The target was a MobA-like NTP transferase domain-containing protein.

Target sequence: MTVTPSNLTVVILAAGLSQRLGFAKQLIVKNHQTLLAEKIQLARQLQPYQVLVVLPKLDNPISKALYNEVAPFAVTVVDNPTPQTGMAQSIQYAMTTLQQQSVSAAMRILFLTVDQVAVTLKDLTLLSQNVEDHQLIVSEYGDNNQPIWGIPVNLPWGFLQAFGHLLQGDKGFRALWQHQTVIVSPTDRTVYQLYPIPLPHLRQDIDTLEQFEQLKTAYHLLPPTQHFN

Starting binder sequence: MEENYKFILSLLEAFEDAGVFSKEDREKLVKELEKVLKKLSPKATILIIGYDKKSGIVSGQSWEEGDTEPTKIQLGKLKQ

Modelled complex:
């Protein structure tokens, strides 16, 4: 059987500063590897065209440790020299890289973070297989009356080119759909439809020590083995 | 106003062409469009036009130079 080249790029957003947690969340250990390494391994199991990892590019030991952690993997590192500005800026740096690469118009971009420790290969497979060109695949968590449509998301490159500049600070991708289920591109009149995938376990993330402690036993988490203070 | 009006018309036609709206639904929205656009700055740029199938609300976002965030606009509501 001839293998068709993948039209999937995976972007791992890993530039968060972990200010409320007190240690680098990317380096939390799960099952004998860092969360960052785990997410890279999960992304590679989807057999994507490429994997981009967005890292904080700072002159400090944490940034250096993150670059060293990623170095053994065959991924593209995207420098984020302004990680304090939030997730939207990390997405913008990834988009700039994709634009410079002149990626295919058919490319799909799957975004994920390191702090959703519950993400599995099954989840990512559900988000990436059998996708129609105009679908905006989003993870759905929260209750039925007020669903949260958020990361991981699988978006067409054309949608990001049309709407990516609307991303704002802490809102992440939610600014792009604002509770709309069908969105028309102002640039080419393409009609996009949101397709939420119920993944309620992905509401859990790690931004605080309390969240880390709540998830520690279920996911066998250990704090980073390296101390930076 | 005339530039935004023609632009929004073309986007509403795109929804109809894609089968999201009936012709009748689009015509309802067009009847109210001039009223909605009178509330907007003539310098505003339309960023997003979308539809929530559950509520029937058609809405958008506009932006004007100097804004730090977009203005939400409701274009109309379609019967489910």
């Amino acid at each position: 059987m001839t293998v068709t080249p993948s039209n999937l790029t995976v972007v791992i957003l890993a530039a968060g500063l972990s200010q409320r947690l007190g240690f680098a969340k990317q380096l939390i250990v799960k099952n004998h590897q860092t969360l960052l390494a785990e997410k890279i391994q999960l992304a590679r199991q989807l057999q994507p065209y490429q994997v981009l990892v967005v890292l904080p590019k700072l002159d400090n030991p944490i940034s250096k440790a993150l670059y060293n952690e990623v170095a053994p993997f065959a991924v593209t590192v995207v420098d984020n020299p302004t990680p304090q500005t939030g997730m939207a800026q990390s997405i913008q740096y990834a988009m700039t890289t994709l634009q410079q690469q002149s990626v295919s118009a058919a490319m799909r971009i799957l975004f994920l973070t390191v702090d959703q420790v519950a993400v599995t290969l099954k989840d990512l497979t559900l988000l990436s297989q059998n996708v129609e060109d105009h679908q905006l695949i989003v993870s759905e968590y929260g209750d039925n009356n007020q669903p949260i449509w958020g990361i991981p998301v699988n978006l067409p490159w054309g949608f990001l080119q049309a709407f990516g500049h609307l991303l704002q600070g802490d809102k992440g991708f939610r600014a792009l759909w604002q509770h709309q289920t069908v969105i028309v591109s102002p640039t080419d009149r393409t009609v996009y439809q949101l397709y939420p995938i119920p993944l309620p376990h992905l509401r859990q993330d790690i931004d605080t020590l309390e969240q880390f402690e709540q998830l520690k036993t279920a996911y066998h988490l250990l704090p980073p083995t390296q101390h930076f203070n | 106003m005339e530039e935004n009006y023609k632009f929004i018309l073309s986007l509403l036609e795109a929804f109809e062409d894609a089968g999201v709206f009936s012709k009748e639904d689009r015509e309802k929205l067009v009847k109210e469009l001039e009223k909605v656009l009178k509330k907007l700055s003539p310098k505003a740029t339309i960023l997003i036009i979308g539809y929530d199938k559950k509520s029937g609300i058609v809405s958008g976002q506009s932006w004007e130079e100097g804004d730090t965030e977009p203005t939400k606009i409701q274009l109309g509501k379609l019967k489910q």

The structures and binding changes described here were all computed, not observed in experiments.

Introducing tryptophan in place of Phe15 and phenylalanine in place of Leu47 into the binder sharply lowered its predicted affinity relative to the starting design, which served as the reference, or best design so far. Phe15 had rested against the target's Val182, Val184 and Val191, and Leu47 against its Leu166. The mutant could not be placed reliably on the target. Either larger side chain may have crowded its site.

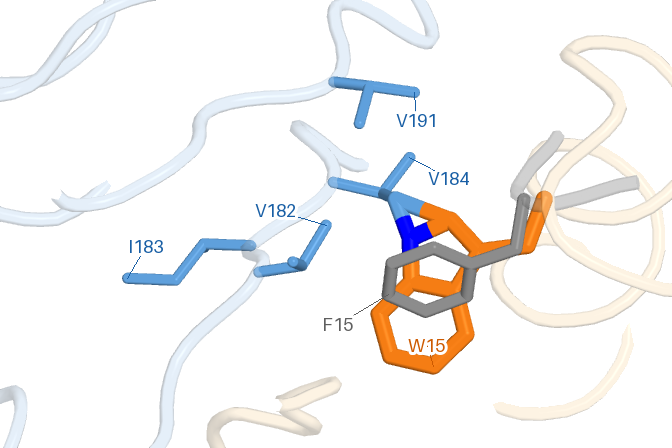
Tryptophan in place of binder Phe15 near target Val182, Val184 and Val191, with the old side chain gray, the new one orange and target residues blue. Throughout, dashed lines are the polar contacts of just the one model drawn; the text counts only contacts that most of the models share.

Swapping in arginine for Ala14 and threonine for Ser59 left a much weaker predicted binder. Ala14 had lain against the target's Arg189, while Ser59 had hydrogen-bonded to its Gln180. No dependable bound structure emerged. Repulsion between the two arginines was a plausible cause, though the threonine could also have contributed.

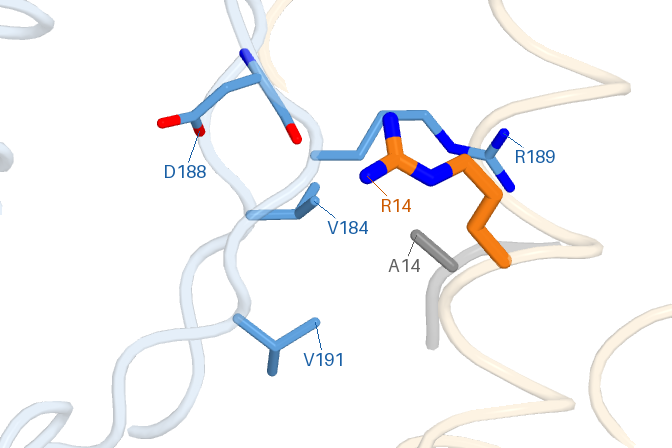
Arginine in place of binder Ala14, overlaid on the reference pose near target Asp188 and Arg189.

Carrying valine in place of Phe15, the binder was predicted to bind worse than the reference. Where the ring had spanned the target's Val182, Val184 and Val191, valine reached only Val184. Binder Ile49 also lost its packing against that residue, and binder Ser59 its backbone hydrogen bond to target Gln180. Valine was hydrophobic but apparently too small for this patch.

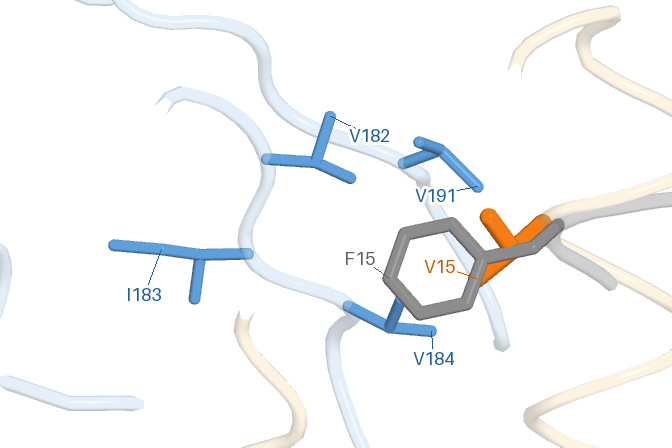
Valine in place of binder Phe15, with target Val182, Ile183, Val184 and Val191.

Introducing serine in place of Gly50 and asparagine in place of Asp52 lowered the binder's computed affinity. Gly50 had only grazed the target's Gln180, Val182 and Ile183, and Asp52 its His179 and Thr181. These faint contacts did not explain the loss, and the mutant's placement was uncertain.

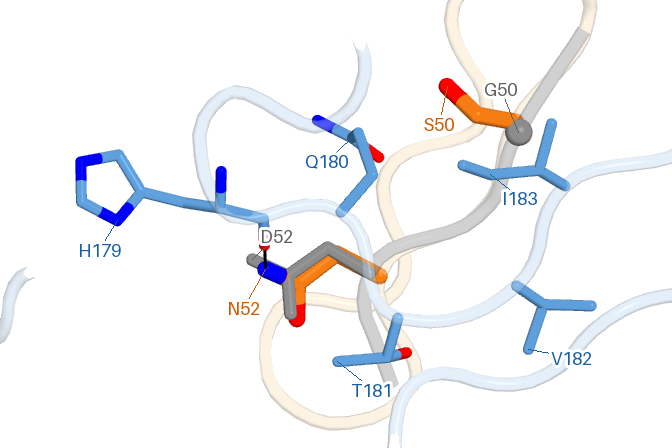
Serine and asparagine in place of binder Gly50 and Asp52, beside target His179 through Ile183.

Swapping in glutamine for Asp17 and leucine for Ser59 left the binder far weaker in the prediction, with no trustworthy bound arrangement. Neutral glutamine could not reproduce the salt bridge from Asp17 to the target's Arg189, and leucine had no hydroxyl to offer its Gln180. Either loss of polar chemistry might have been responsible.

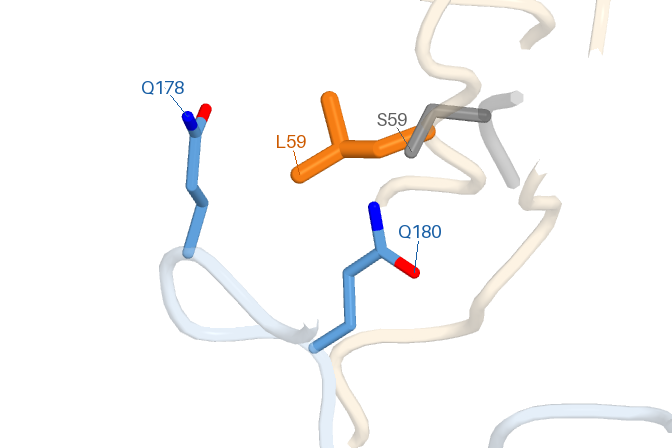
Leucine in place of binder Ser59, with target Gln178 and Gln180.

Carrying glutamate in place of Asp52 and arginine in place of Thr68, the binder was expected to bind about as well as the reference. The longer glutamate settled against the target's His179. Thr68 had brushed the target's Gln168, whereas arginine found no lasting partner. The pair brought no clear gain, and neither change was kept.

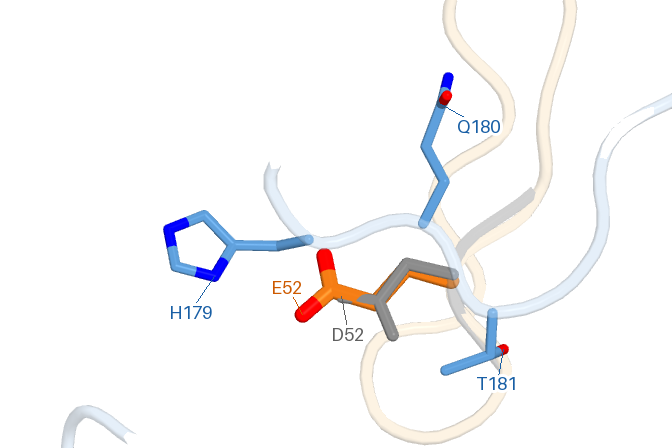
Glutamate in place of binder Asp52, with target His179, Gln180 and Thr181.

Introducing lysine in place of Gln61, on the binder's second strand, raised its predicted affinity. Glutamine had touched and hydrogen-bonded to the target's Gln178. Lysine bonded to the target backbone at Ala175, Leu176 and Gln178, and both bonded to and lay against Gln180. Its long reach and charged amino group probably suited this cluster of oxygen atoms. Elsewhere, binder Trp63 gained contact with target Leu166, and binder Asp67 a backbone hydrogen bond to target Gln168. This mutant became the reference.

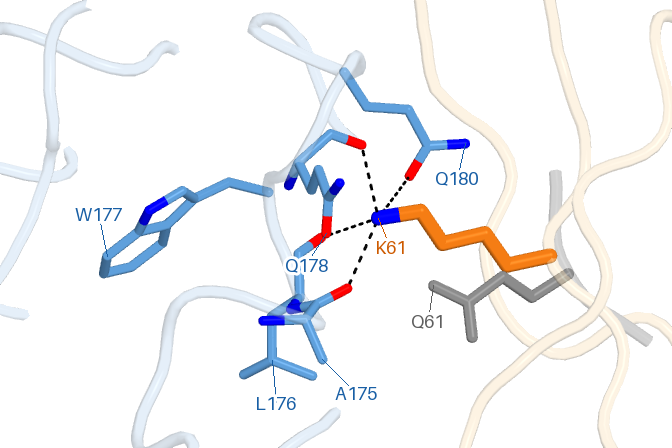
Lysine in place of binder Gln61, with target Ala175, Leu176, Gln178 and Gln180.

Swapping in lysine for Phe7 and isoleucine for Gln74 gave a stronger predicted binder. Phe7 had leaned on the target's Pro186, which lysine scarcely reached, and neither residue at binder position 74 held a contact with the target. Binder Pro70 newly met target Ala175, but the contacts did not clearly account for the gain. Both changes passed into the reference.

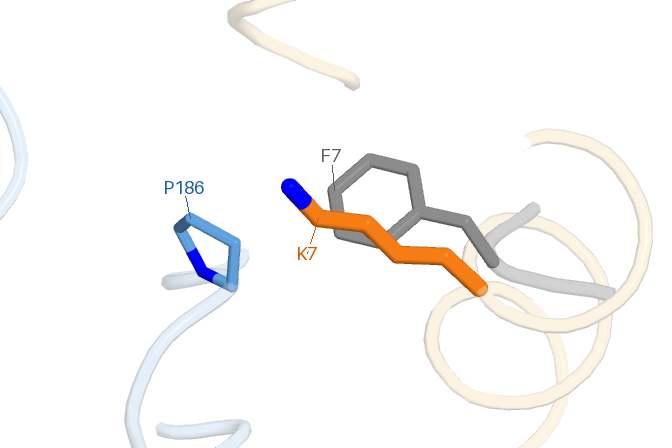
Lysine in place of binder Phe7, with target Pro186.

Carrying aspartate in place of Leu11 and glutamate in place of Asp52, the binder was predicted to bind far worse than the reference and had no well-defined position on the target. Leu11 had covered the target's Val184 and Pro186, and Asp52 by now rested on its His179. Since the glutamate had been tolerated in an earlier pair, the likelier cause was the charge that aspartate brought to a nonpolar surface.

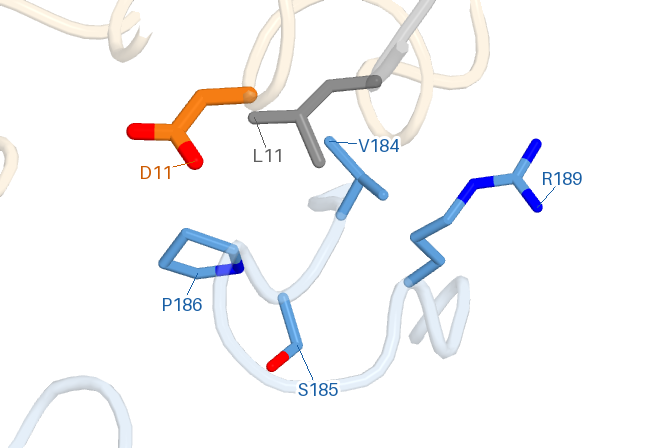
Aspartate in place of binder Leu11, overlaid on the reference pose near target Val184 and Pro186.

Introducing asparagine in place of Ile49 and arginine in place of Thr68 greatly lowered the binder's modelled affinity and left its placement unresolved. Ile49 had joined the target's Val184 through both backbone hydrogen bonding and packing, while Thr68 had lain against its Gln168. The arginine had appeared earlier without evident harm, so suspicion fell on the polar asparagine at a hydrophobic strand position.

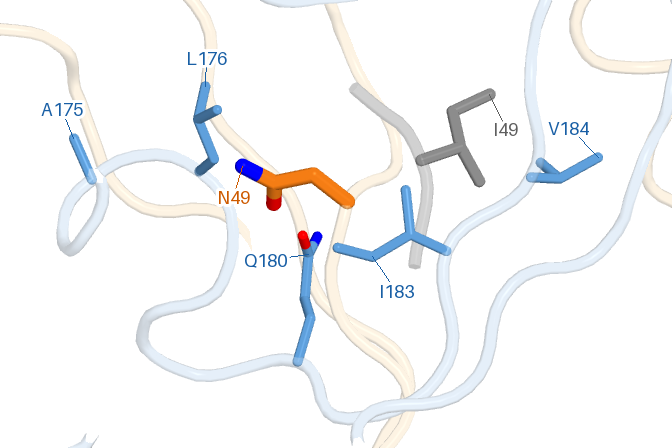
Asparagine in place of binder Ile49, overlaid on the reference pose near target Leu176, Ile183 and Val184.

Swapping in lysine for Glu64 and valine for Lys72 left the binder stronger in the prediction. Position 64 had no persistent target contact before or after, and valine sat against the target's His179 as Lys72 had. Binder Pro70 lost its contact with target Ala175. The contacts thus offered no clear reason for the improvement. Both changes were carried into the new reference.

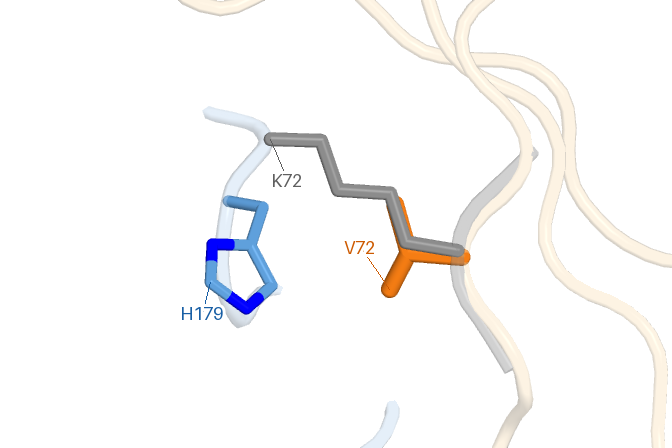
Valine in place of binder Lys72, with target His179.

Carrying alanine in place of Gly60 and isoleucine in place of Trp63, the binder was computed to bind much worse than the reference. Gly60 had skimmed the target's Gln180 and Trp63 had covered its Leu166, but neither replacement kept a steady contact. Binder Ile48 and Lys61 also lost their interactions with target Leu176, and binder Asp67 its bond to target Gln168. Removing the broad ring or adding the methyl group may have shifted the neighbouring interface.

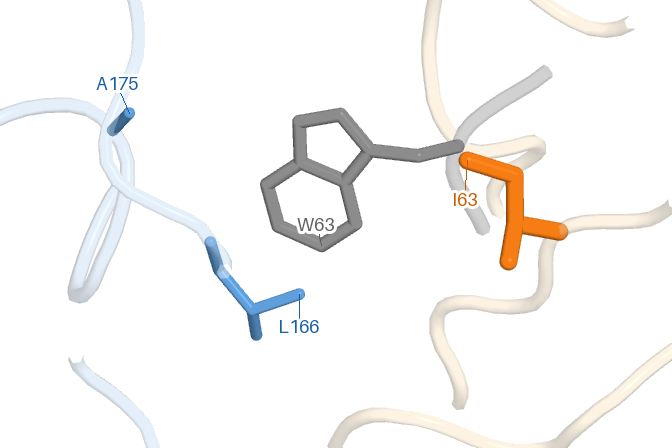
Isoleucine in place of binder Trp63, with target Leu166 and Ala175.

Introducing tyrosine in place of Ile46 and isoleucine in place of Trp63 steeply lowered the binder's predicted affinity, and no reliable complex resulted. Ile46 had made no lasting contact with the target. Two poor mutants now shared the loss of Trp63, suggesting that its ring mattered against target Leu166, although that change was never tested alone.

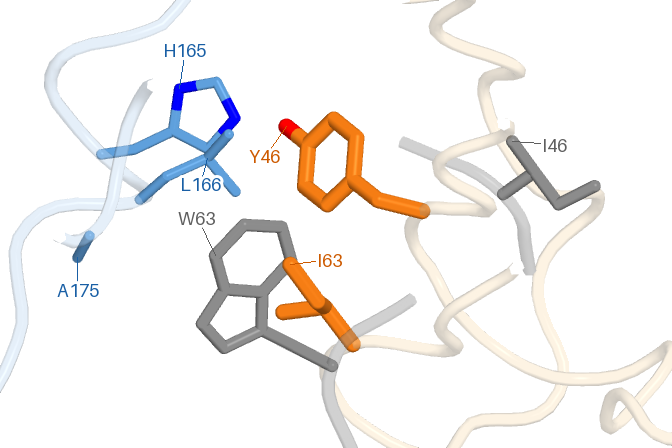
Isoleucine and tyrosine in place of binder Trp63 and Ile46, with target His165, Leu166 and Ala175.

Swapping in isoleucine for Val20 and proline for Lys53 left an about equally good predicted binder. Both new residues still touched the target's Val182. The hydrogen bonds from Lys53 to target Thr181 and Gln193 disappeared, as did one from binder Tyr51 to target Thr181. Those bonds may have contributed little, or the new side chains may have compensated. The reference stayed as it was.

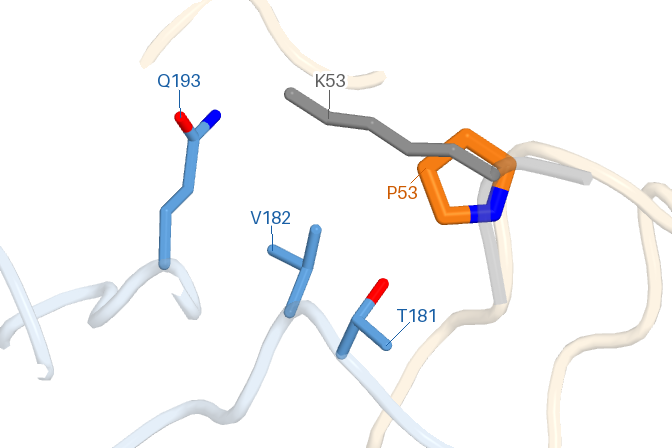
Proline in place of binder Lys53, with target Thr181, Val182 and Gln193.

Carrying alanine in place of Ser62, the binder was predicted to bind worse than the reference. Neither side chain steadily engaged the target, yet binder Thr68 lost contact with target Gln168, and binder Val72 with target His179. The serine hydroxyl may have helped to hold this part of the binder in shape.

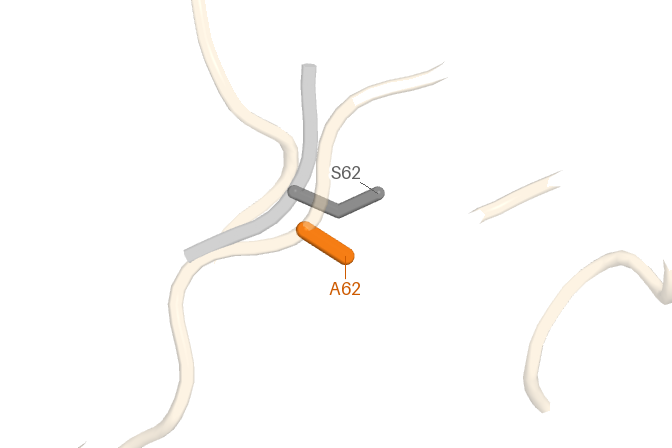
Alanine in place of binder Ser62.

The best design overall combined lysine in place of Phe7, Gln61 and Glu64, valine in place of Lys72 and isoleucine in place of Gln74. It was predicted to bind far better than the starting design, and its interface was modelled with confidence.

Final binder sequence: MEENYKKILSLLEAFEDAGVFSKEDREKLVKELEKVLKKLSPKATILIIGYDKKSGIVSGKSWKEGDTEPTVIILGKLKQ

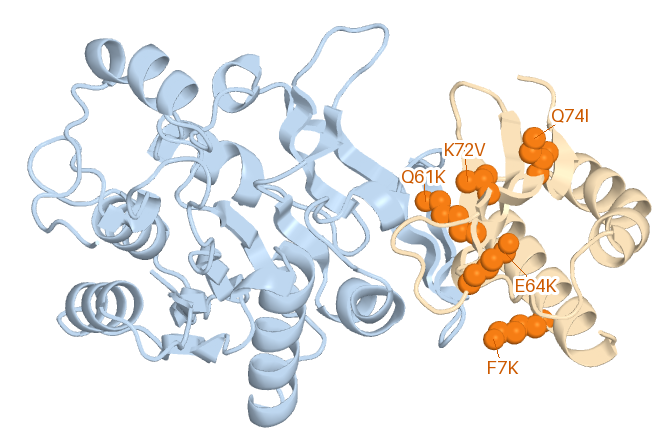
The whole final complex, with the target pale blue, the binder pale orange and side chains that differ from the start as orange spheres.

Taken together, the predictions favored hydrophobic cover for the target's Val182, Val184, Pro186 and Val191, supplied chiefly by binder Leu11, Phe15 and Ile49. Binder Ile49 and Tyr51 also paired their backbones with the target's strand. A second nonpolar patch, around target Leu166, took the binder's Leu47, Ile48 and the large ring of Trp63. Among polar contacts, the clearest preference was for lysine at binder position 61, reaching the target backbone at Ala175, Leu176 and Gln178. The favored design also kept Ser59 bonded to target Gln180, and a small Ala14 and acidic Asp17 beside target Arg189.

Single changes argued against shrinking binder Phe15 to valine or removing the hydroxyl of Ser62. Less certainly, because the changes came in pairs, the predictions disfavored charged or polar residues at binder positions 11 and 49, extra bulk at 15, 47, 50, 59 or 60, a positive charge at 14, and loss of the acid at 17 or the aromatic ring at 63.